Researcher: The target is the HTH-type transcriptional regulator SarZ from Succinivibrionaceae.

Target sequence: MEYKENHDYSCNKDITKIKQFNIRIFNQLLNEIGCTDFTCEQSFILQALWRKNELTCIEIANETGLAPNTVTVLLNNLSKNGMIERKANPKDRRQVIVRITEKGLNAKKDFDKVLSRIINIGFKDFTETEYEQFQKSLEKLCLSYENYFNSSLKEKIC

Starting minibinder: DEEEGLSESARRARRLARRLARKLRRRRGGGGSSSEEEEEERYIFPIAHFYRRFYYDDDEDIERILEEILQ

Computed backbone of the complex, before any changes:
Amino acid sequence: MEYKENHDYSCNKDITKIKQFNIRIFNQLLNEIGCTDFTCEQSFILQALWRKNELTCIEIANETGLAPNTVTVLLNNLSKNGMIERKANPKDRRQVIVRITEKGLNAKKDFDKVLSRIINIGFKDFTETEYEQFQKSLEKLCLSYENYFNSSLKEKIC
Amino acid sequence: DEEEGLSESARRARRLARRLARKLRRRRGGGGSSSEEEEEERYIFPIAHFYRRFYYDDDEDIERILEEILQ
Repeated sequence: MEYKENHDYSCNKDITKIKQFNIRIFNQLLNEIGCTDFTCEQSFILQALWRKNELTCIEIANETGLAPNTVTVLLNNLSKNGMIERKANPKDRRQVIVRITEKGLNAKKDFDKVLSRIINIGFKDFTETEYEQFQKSLEKLCLSYENYFNSSLKEKIC
Repeated sequence: DEEEGLSESARRARRLARRLARKLRRRRGGGGSSSEEEEEERYIFPIAHFYRRFYYDDDEDIERILEEILQ
């Protein structure tokens, strides 16, 4: 009849679909308002910089959870579009300081418009209690994976 | 209500959403029913909650930005 283990892997499929559709819908909504200055994935960098206008590449990777190679690619694209500038850290020339430009700061308006719409699309049928419980559970899951990953790195001291 | 089932941050987001729903109804011609305000409050709440959690520390800033966006 069925030989499947009694596991609920639908959570992993749903998480993957949520991420993929979130990116696609966000980019579609940006296009609808005529914004070509950044994409959904590039916005993860901008979000960190809107909170603190200057960050090192290492700080960006830590805040976003993105792999260093991904951060580099996104920064190159943002720099090409005039959204950020990079300069060497005078105290450590291997460290790059990333600074948001005025154009990058002004793009927050478009981000906020799209963000409010995508949140509404996703959660319009949630009660306040459902939404908060979902957020608490999601944060707990994120912390569990972050903690495990960070412990694995710590043990790879060789 | 269910205010006791929510964290302090979520309760603040609810109050902000309620203020915005009321303000937007008045700007759109007044006189809306309480059920229409409740519907709009429900739509605003997750947006306000998200902004408080991830982007802004000041509820006045959130209210100003969301008022401009949602009008």

Modeller: All structures and effects on binding described here are computed, not measured.

Researcher: What does Ile47→Tyr do in the binder's second helix?

Modeller: Predicted affinity is much lower. Ile47 rests against target Ser116 and Ile119, whereas the tyrosine variant has no reliable docked position. A large, polar-tipped ring probably fits poorly where a compact hydrocarbon sits. The starting design remains our reference, the best so far.

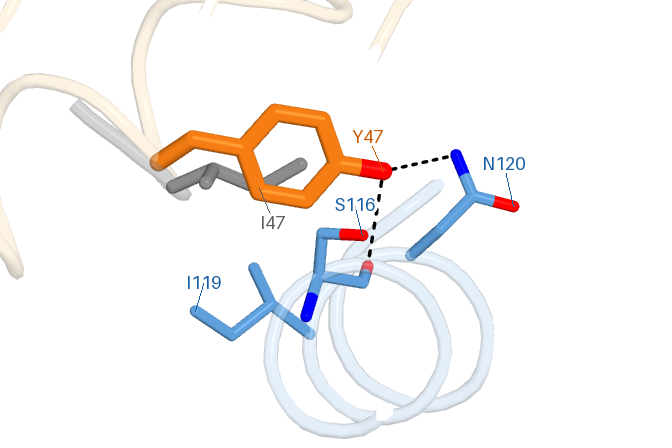
Ile47→Tyr near target Ser116, Ile119 and Asn120, with the old side chain gray, the new one orange and target residues blue. Throughout, dashed lines are the polar contacts of just the one model drawn; some don't hold up in repeat predictions, and the text doesn't count them.

Researcher: And Arg42→Lys/Pro46→Thr/Phe54→Trp, in the same helix?

Modeller: This variant comes out behind in the prediction, with an uncertain placement. Pro46 normally nestles against target Ile119, Phe123 and Tyr131, while Arg42 and Phe54 make little contact. Putting polar threonine on that hydrophobic patch may be the cost, but the three mutations cannot be separated.

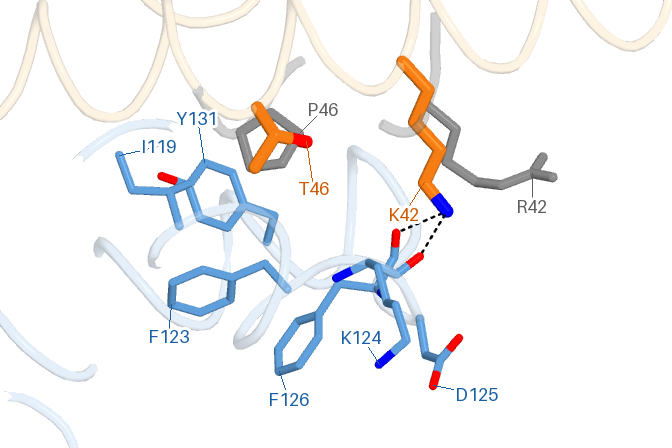
Pro46→Thr and Arg42→Lys, with target Ile119, Phe123, Lys124 and Tyr131.

Researcher: What about Ala10→Tyr/Pro46→Ile?

Modeller: Predicted affinity is essentially unchanged. In the first helix, Tyr10 extends alanine's contact with target Glu132 to Tyr131 and Lys136, and hydrogen-bonds to the Glu132 backbone. However, binder Ser7 loses its hydrogen bonds to Glu132. Ile46 still touches target Phe123 and Tyr131, but gives up Ile119 and a backbone hydrogen bond. Gains and losses seem to cancel, and the reference stays.

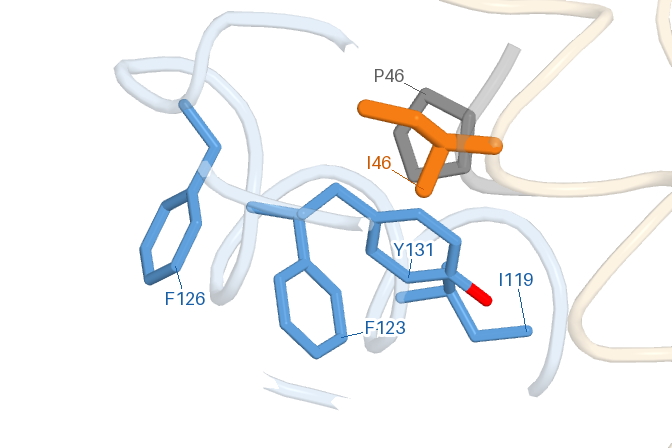
Pro46→Ile beside target Ile119, Phe123, Phe126 and Tyr131.

Researcher: How does Arg53→Leu fare, further along the second helix?

Modeller: It is expected to be a weaker binder. Arg53 forms a salt bridge with target Glu139, which uncharged leucine cannot replace, and the complex is no longer modelled with confidence. That suggests the charge pair helps position the helix.

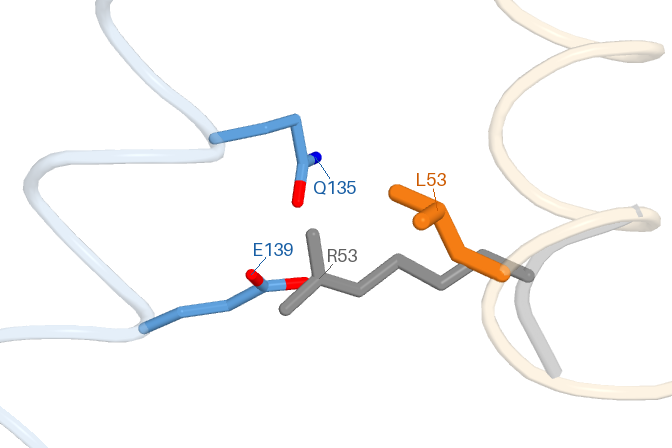
Arg53→Leu near target Gln135 and Glu139.

Researcher: And Phe45→His/Arg53→Gln?

Modeller: Predicted affinity decreases sharply, and no dependable arrangement emerges. Glutamine also lacks the charge to pair with target Glu139. Histidine puts a smaller, more polar ring where Phe45 lies against target Glu128 and Tyr131. Both changes may contribute, and neither is kept.

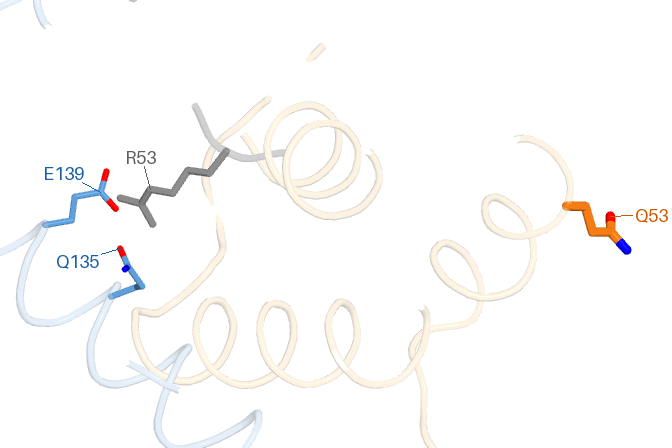
Arg53→Gln overlaid on the reference pose, with target Gln135 and Glu139.

Researcher: What happens with Tyr43→Leu/Pro46→Lys/Phe50→Tyr, all in the second helix?

Modeller: The combination is computed to be favorable and becomes the reference. Lys46 keeps proline's contacts with target Phe123 and Tyr131, trades Ile119 for Phe126, and adds hydrogen bonds to the backbones of Phe123 and Phe126. Lysine plausibly suits this spot because its hydrocarbon stem can lie along rings while its amino group reaches backbone oxygens.

Leu43 settles against target Asn120, which tyrosine only grazed, and Tyr50 preserves phenylalanine's packing on target Leu115 and Ile119. Binder Glu41 also no longer sits close to the like-charged target Glu128. No single mutation can be given the credit.

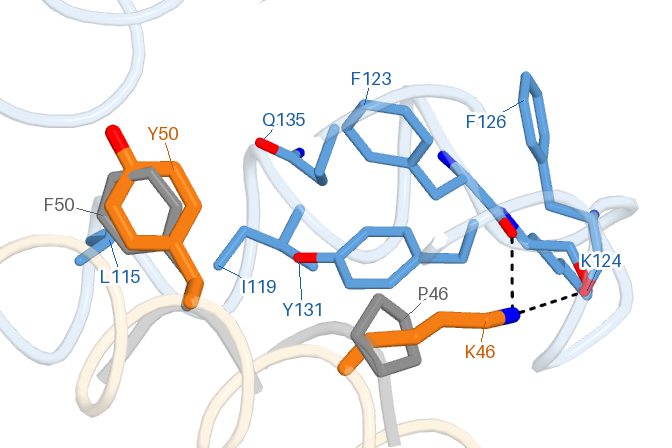
Pro46→Lys and Phe50→Tyr among target Leu115, Ile119, Phe123, Phe126 and Tyr131.

Researcher: From there, what does Leu43→Lys/Phe45→Tyr do?

Modeller: Predicted affinity is lower. The two positions keep their target partners, Asn120 and Glu128 respectively, so local contacts do not explain it. Elsewhere, binder Phe54, Tyr56 and Ile65 lose contacts with target Arg51, Lys108 and Asp112, perhaps through a small shift of the binder.

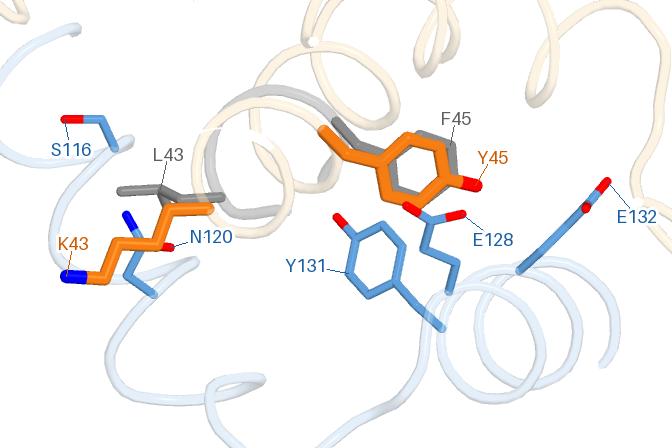
Phe45→Tyr and Leu43→Lys near target Asn120, Glu128, Tyr131 and Glu132.

Researcher: And Phe45→Tyr/Lys46→Leu?

Modeller: It falls far behind in the prediction and has no trustworthy pose. Leucine's side chain cannot make lysine's hydrogen bonds to the backbones of target Phe123 and Phe126. Tyr45 also appears in the previous, milder loss, which casts suspicion on Leu46, although the two variants differ at position 43 as well.

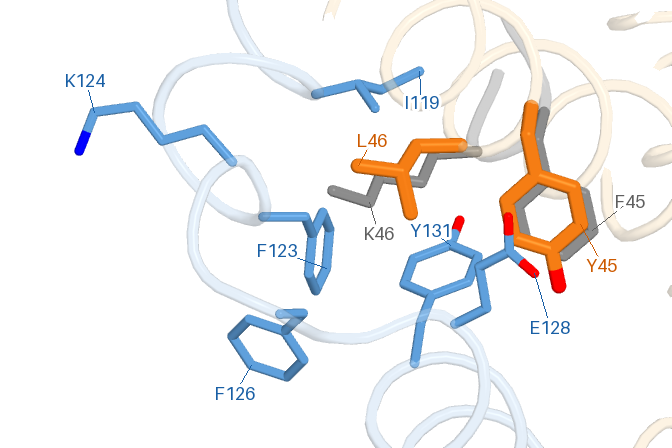
Lys46→Leu and Phe45→Tyr, with target Phe123, Phe126, Glu128 and Tyr131.

Researcher: What about Glu39→Asp, earlier in that helix?

Modeller: Predicted affinity stays about level. Glu39 only brushes target Lys124, and the shorter aspartate has no consistent partner. This peripheral contact apparently matters little, and the reference keeps its glutamate.

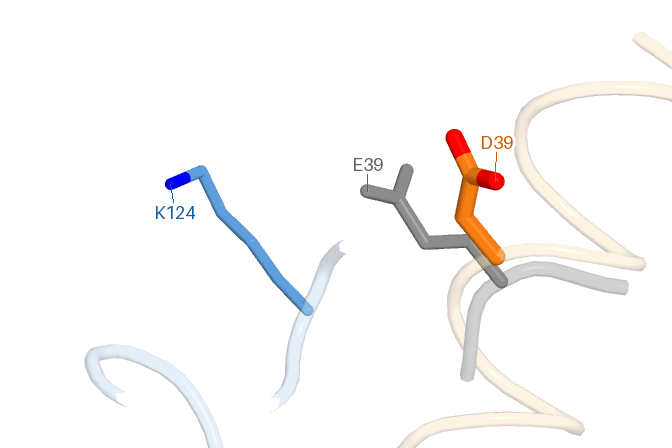
Glu39→Asp near target Lys124.

Researcher: How does Phe45→Leu/Tyr56→Glu compare?

Modeller: It is expected to be a much weaker binder, with no well-defined placement. Leucine removes the flat ring lying against target Glu128. Glutamate replaces a loop tyrosine that touches and hydrogen-bonds to target Lys108. An acid might seem a natural partner for that lysine, but any such attraction fails to rescue this pair.

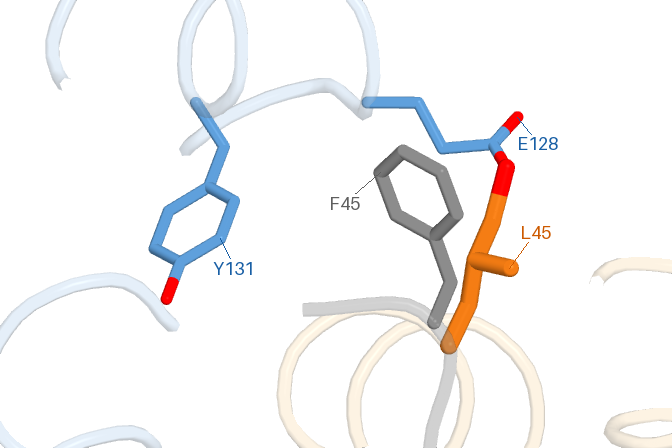
Phe45→Leu beside target Glu128 and Tyr131.

Researcher: And Ile69→Asn, in the third helix?

Modeller: That is computed to be unfavorable. Ile69 leans on target Asp112 and Lys113. Asparagine swaps this packing for a hydrogen bond to Asp112, and binder Ile65 loses its contact with that residue too. An exposed hydrogen bond competes with water, so it probably does not repay the lost packing.

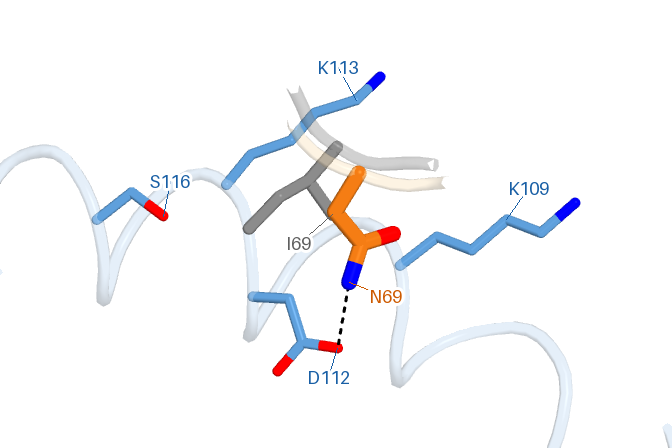
Ile69→Asn with target Lys109, Asp112, Lys113 and Ser116.

Researcher: What does His49→Tyr do in the second helix?

Modeller: Predicted affinity increases, making this the new reference. Histidine touches target Tyr131 and Glu132, and tyrosine keeps both while reaching Gln135. Since it is the only mutation, the gain belongs to it, probably because the longer aromatic side chain covers more of the target helix.

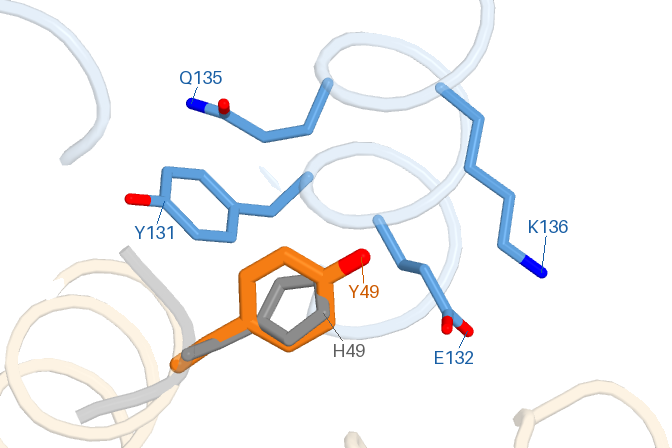
His49→Tyr beside target Tyr131, Glu132, Gln135 and Lys136.

Researcher: And Leu20→Tyr, in the first helix?

Modeller: It comes out behind in the prediction. Neither side chain has a stable target contact, so the effect is presumably indirect. Binder Ile47 loses target Ile119, Arg53 loses a hydrogen bond to target Gln135, and binder Glu68 approaches the like-charged target Asp112. The bulkier ring may alter how the binder's helices sit together.

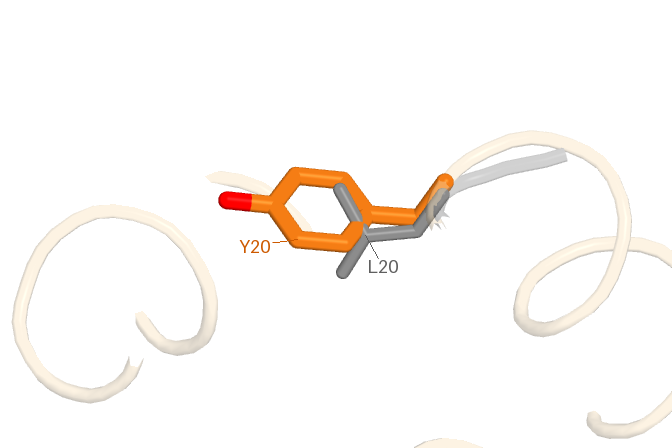
Leu20→Tyr, with no target residue close enough to be drawn.

Researcher: What about Lys46→Pro/Tyr49→Leu/Tyr50→Leu?

Modeller: Predicted affinity decreases. Pro46 touches target Ile119 and Tyr131 but lacks lysine's hydrogen bonds to Phe123 and Phe126. Both leucines keep the tyrosines' partners, though with smaller side chains, and binder Arg53 loses some contact with target Gln135 and Glu139. The missing hydrogen bonds and reduced coverage could each matter.

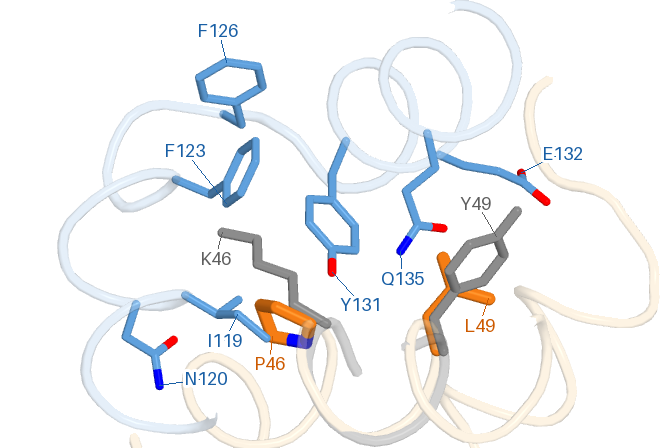
Lys46→Pro and Tyr49→Leu near target Ile119, Phe123, Phe126, Tyr131 and Gln135.

Researcher: And Ser7→Ala/Leu43→Val/Phe45→Tyr?

Modeller: Predicted affinity is far lower. In the loop before the first helix, Ser7 hydrogen-bonds to target Glu132 through both its side chain and its backbone, and alanine keeps neither bond. Val43 still touches target Asn120, and Tyr45 gains its own hydrogen bond to Glu132, but binder Leu6 loses that glutamate and Arg53 loses its bonds to target Gln135. The loop's release may contribute, though the earlier Ala10→Tyr/Pro46→Ile variant loses Ser7's bonds without a net penalty.

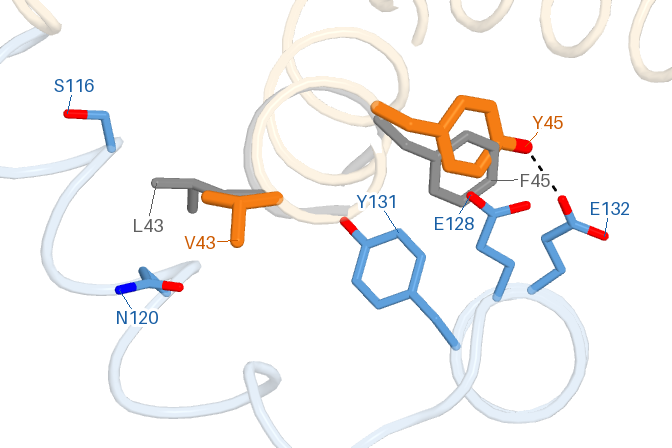
Phe45→Tyr and Leu43→Val, with target Asn120, Glu128, Tyr131 and Glu132.

Researcher: How does Lys46→Leu/Tyr49→Leu/Tyr50→Leu fare?

Modeller: It is computed to be strongly unfavorable, and its position on the target is unresolved. It differs from the Lys46→Pro triple only at position 46, so leucine does worse than proline in this setting. Neither offers lysine's amino group, which suggests that shape or backbone geometry also counts beside target Phe123 and Tyr131.

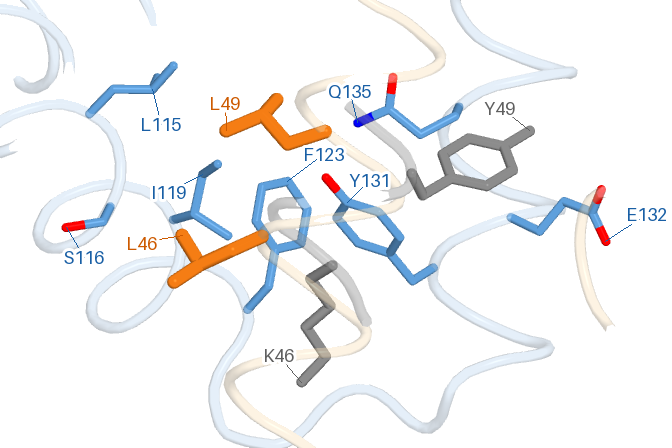
Lys46→Leu and Tyr49→Leu overlaid on the reference pose, with target Ile119, Phe123, Tyr131, Glu132 and Gln135.

Researcher: What about Tyr56→His/Leu70→Phe, in a loop and the third helix?

Modeller: This variant is expected to be a stronger binder and takes over as the reference. His56 gives up tyrosine's hydrogen bond to target Lys108, and position 70 has no lasting target contact before or after. Binder Phe54 gains target Gln135 and Ile69 gains target Ser116, while Arg53 loses its bonds to Gln135. These contacts do not clearly explain the gain, which may come from the binder's internal packing.

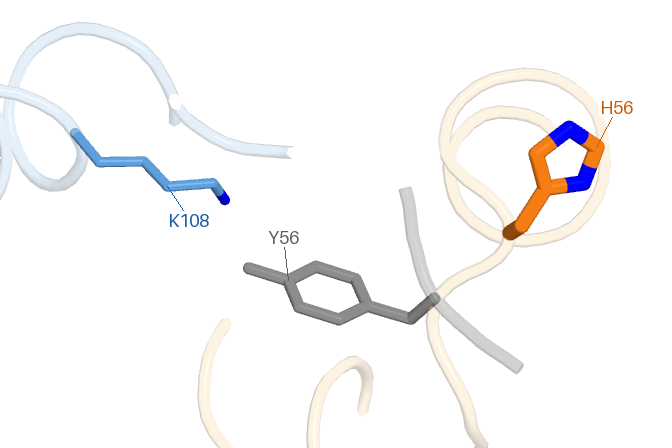
Tyr56→His near target Lys108.

Researcher: And Leu43→Ala/Tyr49→Glu/Arg53→Ile?

Modeller: Predicted affinity is lower. Alanine scarcely reaches target Asn120. Glu49 still touches target Tyr131 but brings a negative charge next to Glu132, and Ile53 lies against target Glu139 without arginine's salt bridge. Each is a plausible cost, and the latter two make the binder less suited to an acidic surface.

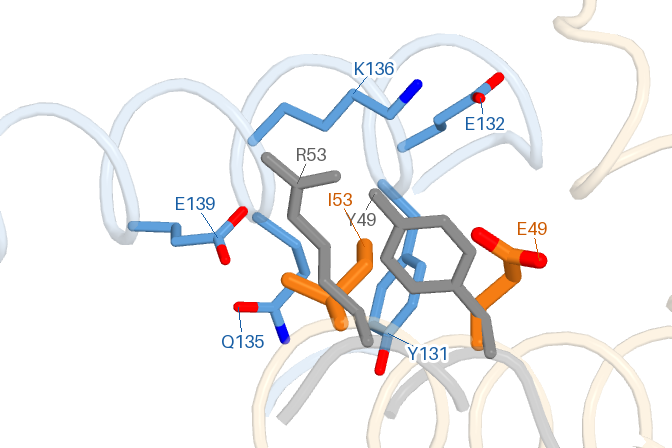
Tyr49→Glu and Arg53→Ile, with target Tyr131, Glu132, Gln135 and Glu139.

Researcher: Which design is best overall?

Modeller: The one carrying Tyr43→Leu/Pro46→Lys/His49→Tyr/Phe50→Tyr/Tyr56→His/Leu70→Phe. It comes out far ahead of the start in the prediction, with a confidently modelled interface.

Final sequence: DEEEGLSESARRARRLARRLARKLRRRRGGGGSSSEEEEEERLIFKIAYYYRRFYHDDDEDIERILEEIFQ

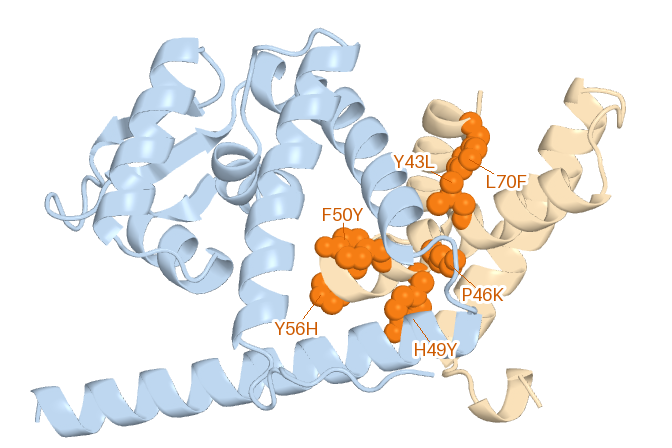
The whole final complex, with the target pale blue, the binder pale orange and side chains that differ from the start as orange spheres.

Researcher: What does this target want from a binder?

Modeller: The predictions favor an interface carried by the binder's second helix. They favor compact, hydrophobic Ile47 against target Ser116 and Ile119, Tyr49 across target Tyr131, Glu132 and Gln135, and Arg53 paired with target Glu139. Ile69 adds nonpolar support from the third helix at target Asp112. Single mutations back each of these.

Evidence from combined mutations points to Lys46 reaching the backbones of target Phe123 and Phe126, Leu43 against target Asn120, Phe45 against target Glu128, and an aromatic ring at position 50 over target Leu115 and Ile119. Ser7 holds target Glu132 in the final model, while Tyr51 and Tyr55, never varied, hydrogen-bond to target Asp112 and Gln47.

The predictions argue against a bulky ring at binder position 47, leucine at 46, an acid at 49, a neutral residue at 53, and trading Ile69's packing for a hydrogen bond. Every variant that replaces Phe45 also falls behind, though always with other mutations present. Residues away from the interface need care too, since even Leu20→Tyr lowers predicted affinity.